User: The target is a tRNA adenosine deaminase-associated protein from Actinomycetota.

Target sequence: MSVDFGLIAWHEDGRWDAAQILTTRDIGAVMDSLKAQQTNGGAIALIAIEDEFVIIARSLGGSMQMMISDVTYAIDYEVAADLVEVLDLEFPEEDDESQPGGDLDLLNDLGVSEMELLSILDDTELYPDEQLEAIANRLGFGEQFNQVIESN

Starting nanobody sequence: QVQLVETGGGLVQPGGSLRLSCTASGFTFSRGVMYWVRQAPGKGLEWLSGITSRGTPFSYARSVKGRFTISRDNAKNTLYLQMNSLQPDDTAVYFCVKLTFDVEDYEVIEYWGQGTQVTVSS

Folding the sequences together gives this model.
């Protein structure tokens, strides 16, 4: 399956809510959507690009953190190249090994350490949308995540 | 059954080098993140560095950056830690750790070796 999936989740009044993001290939639009959710708990974007890689972004208190599960996709995907530039990462070369990049600890305070996040994202038996489902469950909004999927 | 066995520890003089090995069995070694962790006498755990399934190191602790190198050889089911410029503060038990994600329960499971002692003393 080569369809993108995008979701924004936010925490307000002791609850998580989530909505689908349809513009998954525009980092600026993703950042704008996160900023628009100006809540005390911040907002998190979970994005799967086809069956290939994951982008996670988070806005909290005016700070923006972002990560990509595999920076080498910047060679072939404009959205990944844009993210590598925004994060001021070295642009990958054709023979570089797959590796994550960016703010890998962006979920630490929410109970998903960098170690746990990367153990999920490094699991090649999971498709990107399944990796995101696991992350949403670990963060406490798995039900909201599933509702977005089922709504199509 | 998952098993991790560390080897290569021992006594070394300051400034010396050691290479630790961790041999893995009971799971697909080429999958999943692995770490080296150490515990000095009377201190807590210090996570030294991780390495992706593809062999890319990440998150070196400041105490070892530039001196230690993590690597893996998936064909041999072995994780390595090359330790150079060893100092007395590097004296510790060194553990190999494998993280596995259980998709059924959404749990990250940690598998630990028994550890190997490294002592840096003149």
């Amino acid at each position: 399956m080569s369809v993108d999936f995008g979701l924004i989740a936010w925490h307000e009044d002791g609850r998580w809510d989530a909505a689908q993001i349809l513009t998954t290939r525009d980092i600026g639009a993703v950042m704008d959507s996160l900023k628009a959710q100006q809540t005390n708990g911040g907002a998190i974007a979970l994005i799967a690009i086809e069956d290939e890689f994951v982008i996670i972004a988070r806005s909290l208190g005016g700070s923006m953190q972002m990560m990509i599960s595999d920076v080498t996709y910047a060679i072939d995907y404009e959205v990944a190249a844009d993210l590598v530039e925004v994060l001021d990462l070295e642009f990958p070369e054709e023979d570089d090994e797959s590796q994550p990049g960016g703010d890998l600890d962006l979920l630490n305070d929410l109970g998903v350490s960098e170690m746990e996040l990367l153990s999920i994202l490094d699991d090649t038996e999971l498709y990107p949308d399944e990796q995101l489902e696991a992350i949403a469950n670990r963060l406490g909004f798995g039900e909201q995540f599933n509702q977005v999927i089922e709504s199509n | 059954q998952v098993q991790l066995v560390e080897t290569g520890g021992g006594l070394v003089q300051p400034g010396g080098s050691l290479r630790l090995s961790c041999t893995a069995s009971g799971f697909t070694f080429s999958r999943g993140v692995m770490y080296w962790v150490r515990q000095a006498p009377g201190k807590g755990l210090e996570w030294l560095s991780g390495i992706t399934s593809r062999g890319t190191p990440f998150s070196y602790a400041r105490s070892v950056k530039g001196r230690f190198t993590i690597s893996r050889d998936n064909a041999k089911n072995t994780l390595y830690l090359q330790m150079n410029s060893l100092q007395p503060d590097d004296t510790a038990v060194y553990f190999c750790v494998k993280l596995t994600f259980d998709v059924e329960d959404y749990e990250v499971i940690e598998y630990w070796g028994q550890g190997t002692q490294v002592t840096v003393s003149s």

Model: All structures and binding changes here are computed predictions, not laboratory measurements.

User: With each chain numbered sequentially, the first trial changes the binder's Ser59 to Asn, in CDR2. Is that an upgrade for binding?

Model: No, it's a predicted downgrade. Asparagine replaces a small hydroxyl with a larger amide, but neither version is placed reliably on the target, so contacts cannot explain the loss. The start remains the running best.

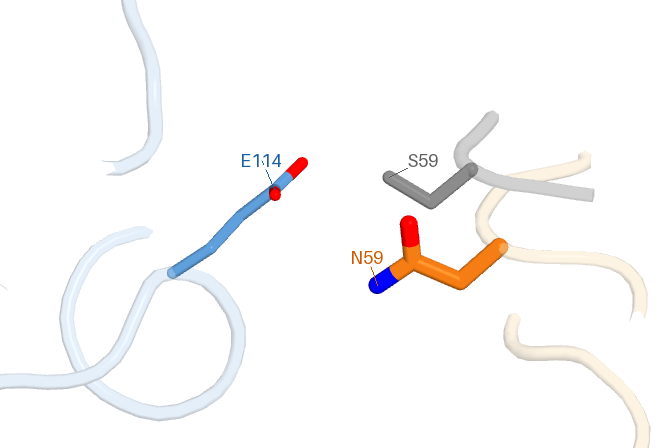
Ser59 to Asn near target Glu114, with the old side chain gray, the new one orange and the target blue. Each close-up shows one of several predicted models, with close polar atoms joined by dashes; the discussion ignores those that don't recur across predictions.

User: Does Arg31 to Phe, in CDR1, weaken or strengthen binding?

Model: Neither; predicted binding is about steady. The positive charge gives way to an aromatic ring that finds no consistent partner on the target. Arg31 stays.

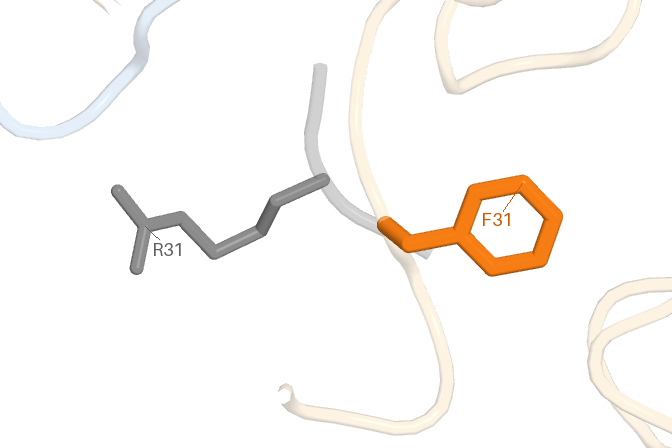
Arg31 to Phe, with the old binder laid onto the new pose and no target residue close enough to draw.

User: How would you classify the effect of Thr52 to Arg, in CDR2: increased, decreased or unchanged binding?

Model: Decreased, in the prediction. Arginine is much longer than threonine and carries a charge, but with the binder's position uncertain before and after, neither property can be blamed. Thr52 is kept.

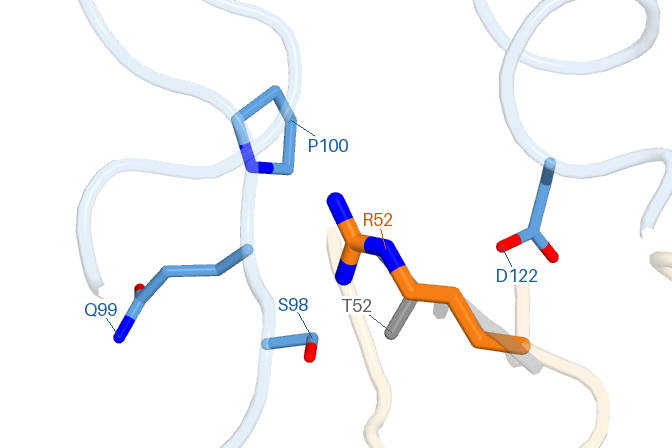
Thr52 to Arg, with target Ser98, Gln99, Pro100 and Asp122.

User: Does Leu99 to Thr, in CDR3, make the binder less effective?

Model: Yes, it is expected to bind less well. Threonine offers less hydrophobic surface than leucine, although neither complex is defined well enough to show a lost contact. Leu99 stays.

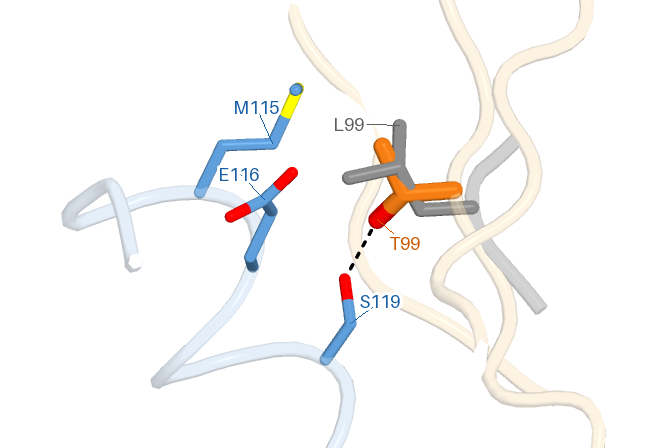
Leu99 to Thr, with target Met115, Glu116 and Ser119.

User: Any binding benefit from Ser53 to Thr together with Arg54 to Asn, in CDR2?

Model: None; the pair is a predicted liability. One substitution adds a methyl group and the other removes a positive charge. Their effects cannot be separated, and the docking is still uncertain, so the start remains the running best.

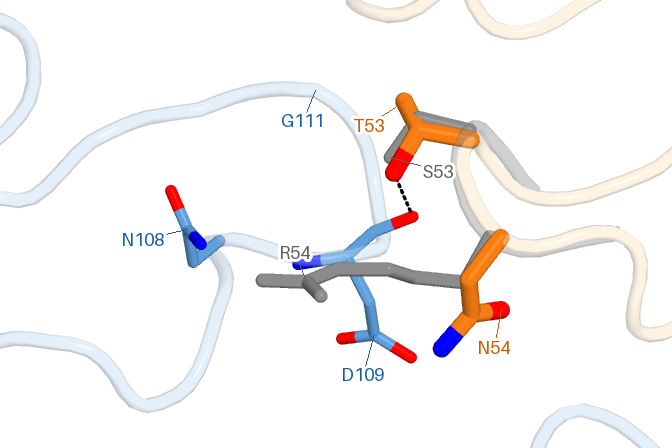
Ser53 to Thr and Arg54 to Asn, with the old binder laid onto the new pose beside target Asn108, Asp109 and Gly111.

User: Is Phe58 to Leu, in CDR2, an upgrade over the running best?

Model: Yes, it's a predicted upgrade. The binder has no dependable placement with phenylalanine, but it now settles with Leu58 against target Leu118. A smaller, more flexible side chain may fit this hydrophobic spot better than a rigid ring. Leu58 is carried forward.

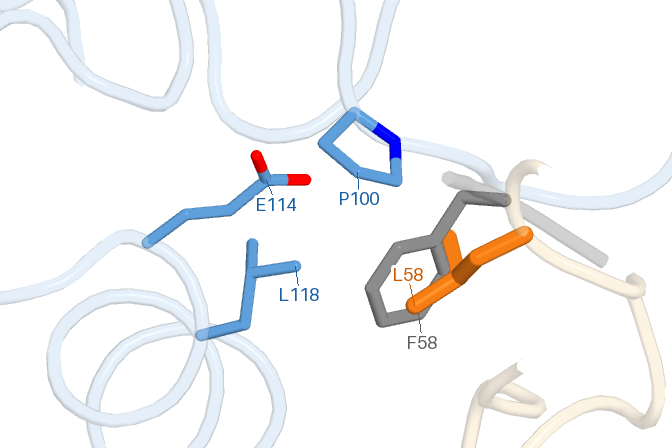
Phe58 to Leu, with target Pro100, Glu114 and Leu118.

User: Does Arg54 to Tyr, in the same loop, weaken or strengthen binding?

Model: It strengthens modelled binding. Arginine only grazes target Glu97 and Ser98, whereas tyrosine rests against Ser98 and Thr124, both in target loops. The ring's broad face plausibly gives closer packing here. Tyr54 joins the running best.

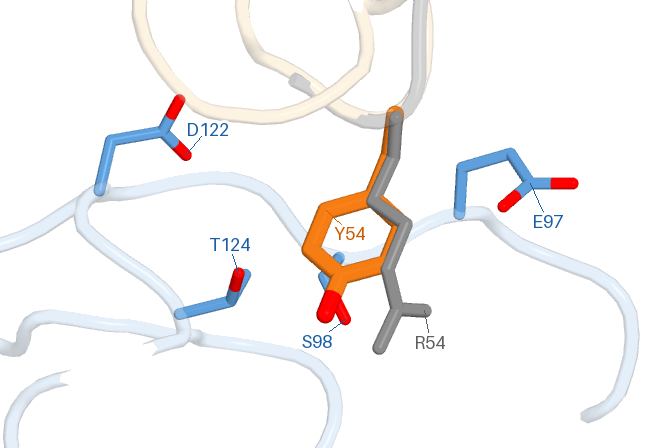
Arg54 to Tyr, with target Glu97, Ser98, Asp122 and Thr124.

User: Is binding increased, decreased or unchanged by Tyr54 to Asp?

Model: Sharply decreased, according to the prediction. The ring that lies against target Ser98 and Thr124 is gone, and the binder no longer docks reliably. Aspartate may also be repelled by the target's nearby Glu97 and Asp122. Tyr54 is kept.

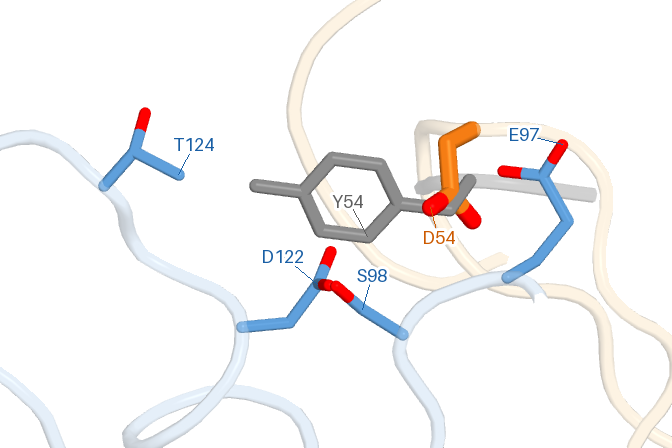
Tyr54 to Asp, with target Glu97, Ser98, Asp122 and Thr124.

User: Do Ser53 to Arg and Tyr54 to Arg together render the binder less effective?

Model: Yes, far less effective in the prediction. In the running best, Ser53 hydrogen-bonds to target Asp122 through both backbone and side chain, while Tyr54 meets target Ser98 and Thr124. The variant has no trustworthy placement. Arginine may be too bulky for serine's spot despite its complementary charge, but this trial does not isolate that substitution. Neither is adopted.

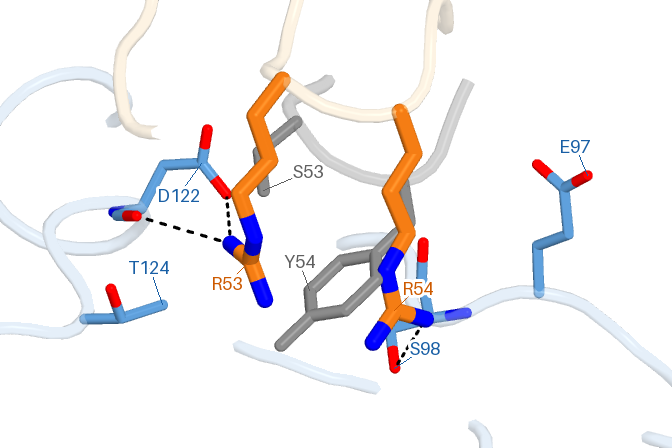
Ser53 to Arg and Tyr54 to Arg, with target Glu97, Ser98, Asp122 and Thr124.

User: Is there any binding benefit from Arg31 to Asn, in CDR1?

Model: Yes, a predicted benefit. Arginine lies against target Asp123 and Glu125 and forms a salt bridge with Asp123. Asparagine still nestles against Asp123 and makes hydrogen bonds to it and to both the side chain and backbone of target Thr124. This loop seems better served by a short amide, which can donate and accept hydrogen bonds, than by a long charged chain. Asn31 is carried forward.

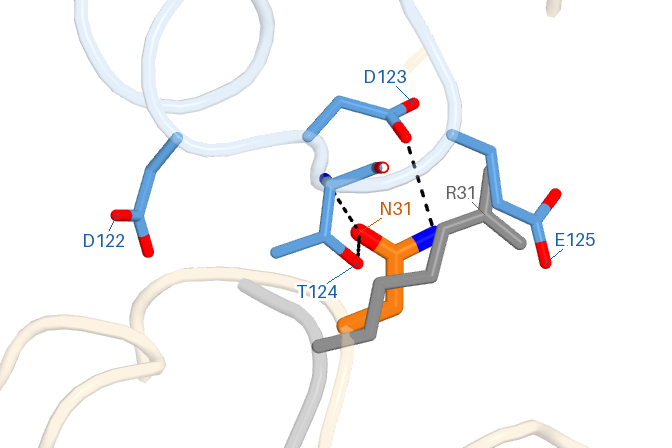
Arg31 to Asn, with target Asp122, Asp123, Thr124 and Glu125.

User: Is Tyr54 to Arg in CDR2, combined with Phe101 to Leu in CDR3, an upgrade?

Model: Yes, the pair is a computed upgrade. Position 54 gives up its packing on target Ser98 and Thr124 and only brushes Glu97 and Ser98. Leu101 keeps phenylalanine's contacts with target Ile120 and Ala134, but not Arg138. Elsewhere, binder Tyr35 gains a hydrogen bond to the backbone of target Met115, binder Leu99 gains contact with target Glu116, and binder Asn31 loses its packing against target Asp123.

Since tyrosine outranks arginine in the earlier comparison, leucine may be helping the binder sit better against the helices, but it is never tried alone. Both substitutions enter the running best.

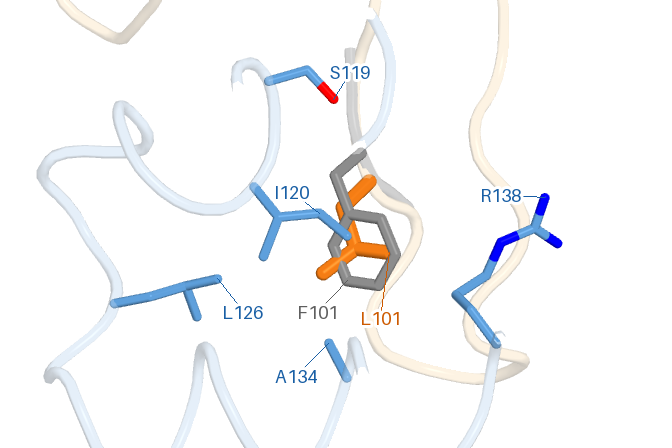
Phe101 to Leu, with target Ser119, Ile120, Leu126, Ala134 and Arg138.

User: On this running best, does Leu99 to Thr weaken or strengthen binding?

Model: It greatly weakens predicted binding. Leucine presses against target Met115 and Glu116; threonine keeps Met115 and adds a hydrogen bond to target Ser119, but loses Glu116. Binder Tyr35 also loses its bond to the Met115 backbone, binder Val108 leaves target Arg138, and binder Tyr106 shifts its packing from target Glu133 to Arg138. The new hydrogen bond apparently cannot replace leucine's hydrophobic bulk against this helix. Leu99 stays.

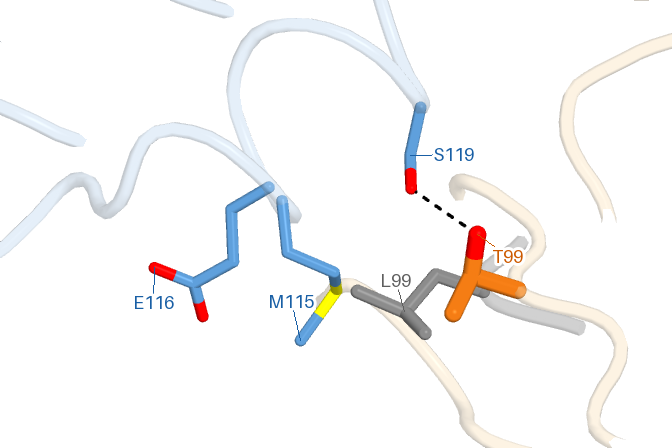
Leu99 to Thr, beside target Met115, Glu116 and Ser119.

User: How would you classify the effect on binding of Val33 to Trp, in CDR1?

Model: As a large predicted decrease. Valine sits against target Leu118 and Ser119, with its backbone hydrogen-bonded to Asp122. Tryptophan contacts Leu118 and Asp122 and bonds to the latter through its side chain instead. Binder Asn31 loses its hydrogen bond to target Asp123, binder Thr56 loses its bond to the backbone of target Ser98, and binder Leu58 comes off Leu118. The large ring probably wedges its neighbors away from the target. Val33 is kept.

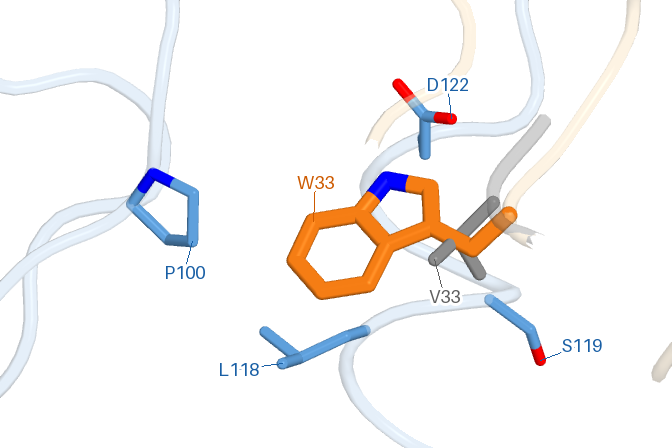
Val33 to Trp, with target Pro100, Leu118, Ser119 and Asp122.

User: Does Thr56 to Ser, in CDR2, leave the binder less effective?

Model: No, it is modelled as about equally effective. Serine retains the hydrogen bond to the backbone of target Ser98 but loses threonine's packing against Gln99, suggesting that the methyl group contributes little. The running best keeps Thr56.

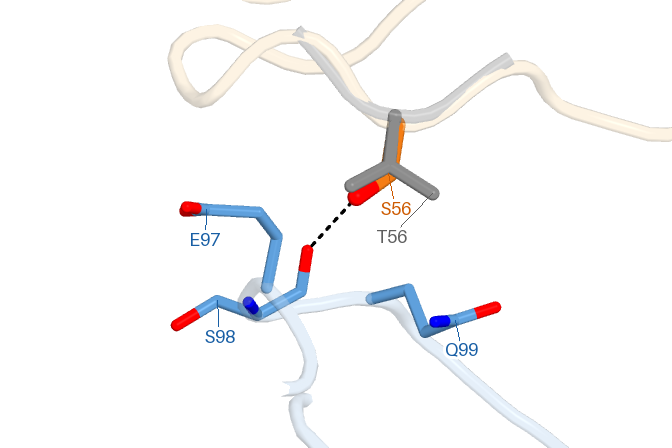
Thr56 to Ser, with target Glu97, Ser98 and Gln99.

User: Any binding benefit from Val103 to Arg, in CDR3?

Model: No predicted benefit, and no harm. Valine hardly reaches target Leu126, while arginine lies against it and forms a salt bridge with target Glu130. The added contacts do not explain the flat result, though the cost of fixing a flexible, well-hydrated side chain in place may offset them. Val103 stays.

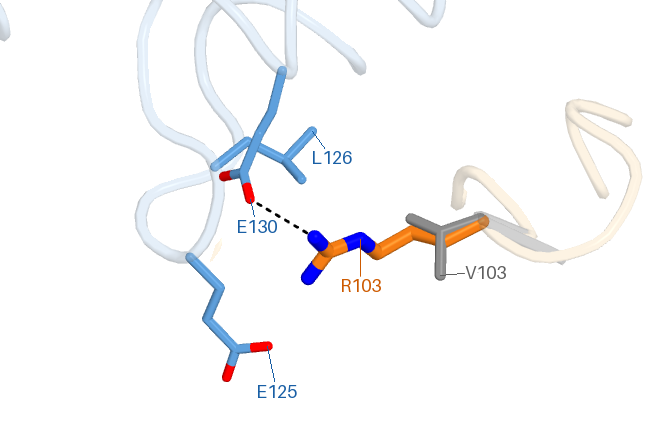
Val103 to Arg, with target Glu125, Leu126 and Glu130.

User: Are Ser30 to Arg and Asn31 to Ser, together in CDR1, an upgrade?

Model: No, they're a predicted downgrade. Position 30 merely trades a glancing contact with target Thr124 for one with Glu125. Ser31 only skims target Asp122, Asp123 and Thr124, without asparagine's hydrogen bonds, and binder Glu107 loses its salt bridge to target Arg138. Serine may be too short to engage the loop, although either substitution could contribute. Neither is kept.

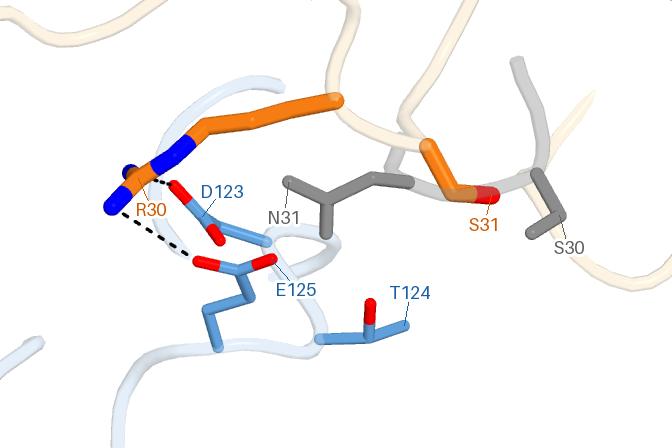
Ser30 to Arg and Asn31 to Ser, with target Asp123, Thr124 and Glu125.

User: Which design ranks best overall?

Model: The one carrying Arg31 to Asn, Phe58 to Leu and Phe101 to Leu, with arginine at 54 as in the start. Its predicted binding is far better than the start's, and its interface is modelled with confidence.

Its sequence: QVQLVETGGGLVQPGGSLRLSCTASGFTFSNGVMYWVRQAPGKGLEWLSGITSRGTPLSYARSVKGRFTISRDNAKNTLYLQMNSLQPDDTAVYFCVKLTLDVEDYEVIEYWGQGTQVTVSS

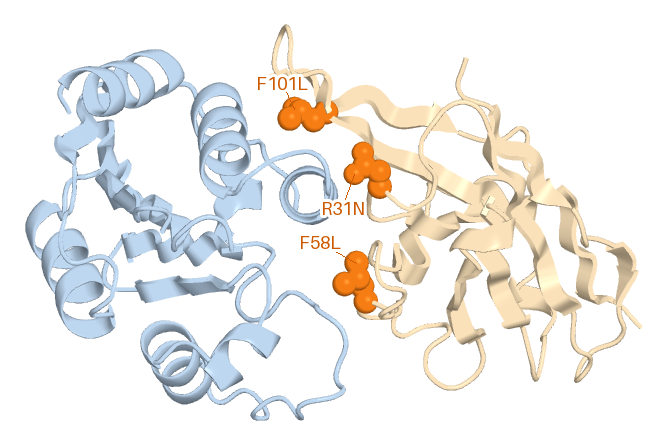
The whole final complex, with the target pale blue, the binder pale orange and side chains that differ from the start as orange spheres.

User: What does this target want from a binder?

Model: Against the target's helices, the predictions favor moderately sized aliphatic side chains: binder Val33 on Leu118 and Ser119, Leu58 on Leu118 and the loop residue Pro100, Leu99 on Met115 and Glu116, and Leu101 on Ile120 and Ala134. Beside that patch they favor short, neutral hydrogen-bonding groups: binder Asn31 for Asp123 and Thr124, Ser53 for Asp122, and threonine or serine at 56 for the Ser98 backbone.

Other modelled contacts come from positions never varied. Binder Tyr35 and framework Trp47 meet target Met115, while binder Tyr106, Glu107 and Val108 engage the target helix bearing Glu133 and Arg138.

The predictions disfavor tryptophan at binder position 33, phenylalanine at 58, threonine at 99 and aspartate at 54. They also give no general reward for adding arginine, acidic as this surface is, and instead favor side chains whose size and hydrogen bonding suit each spot.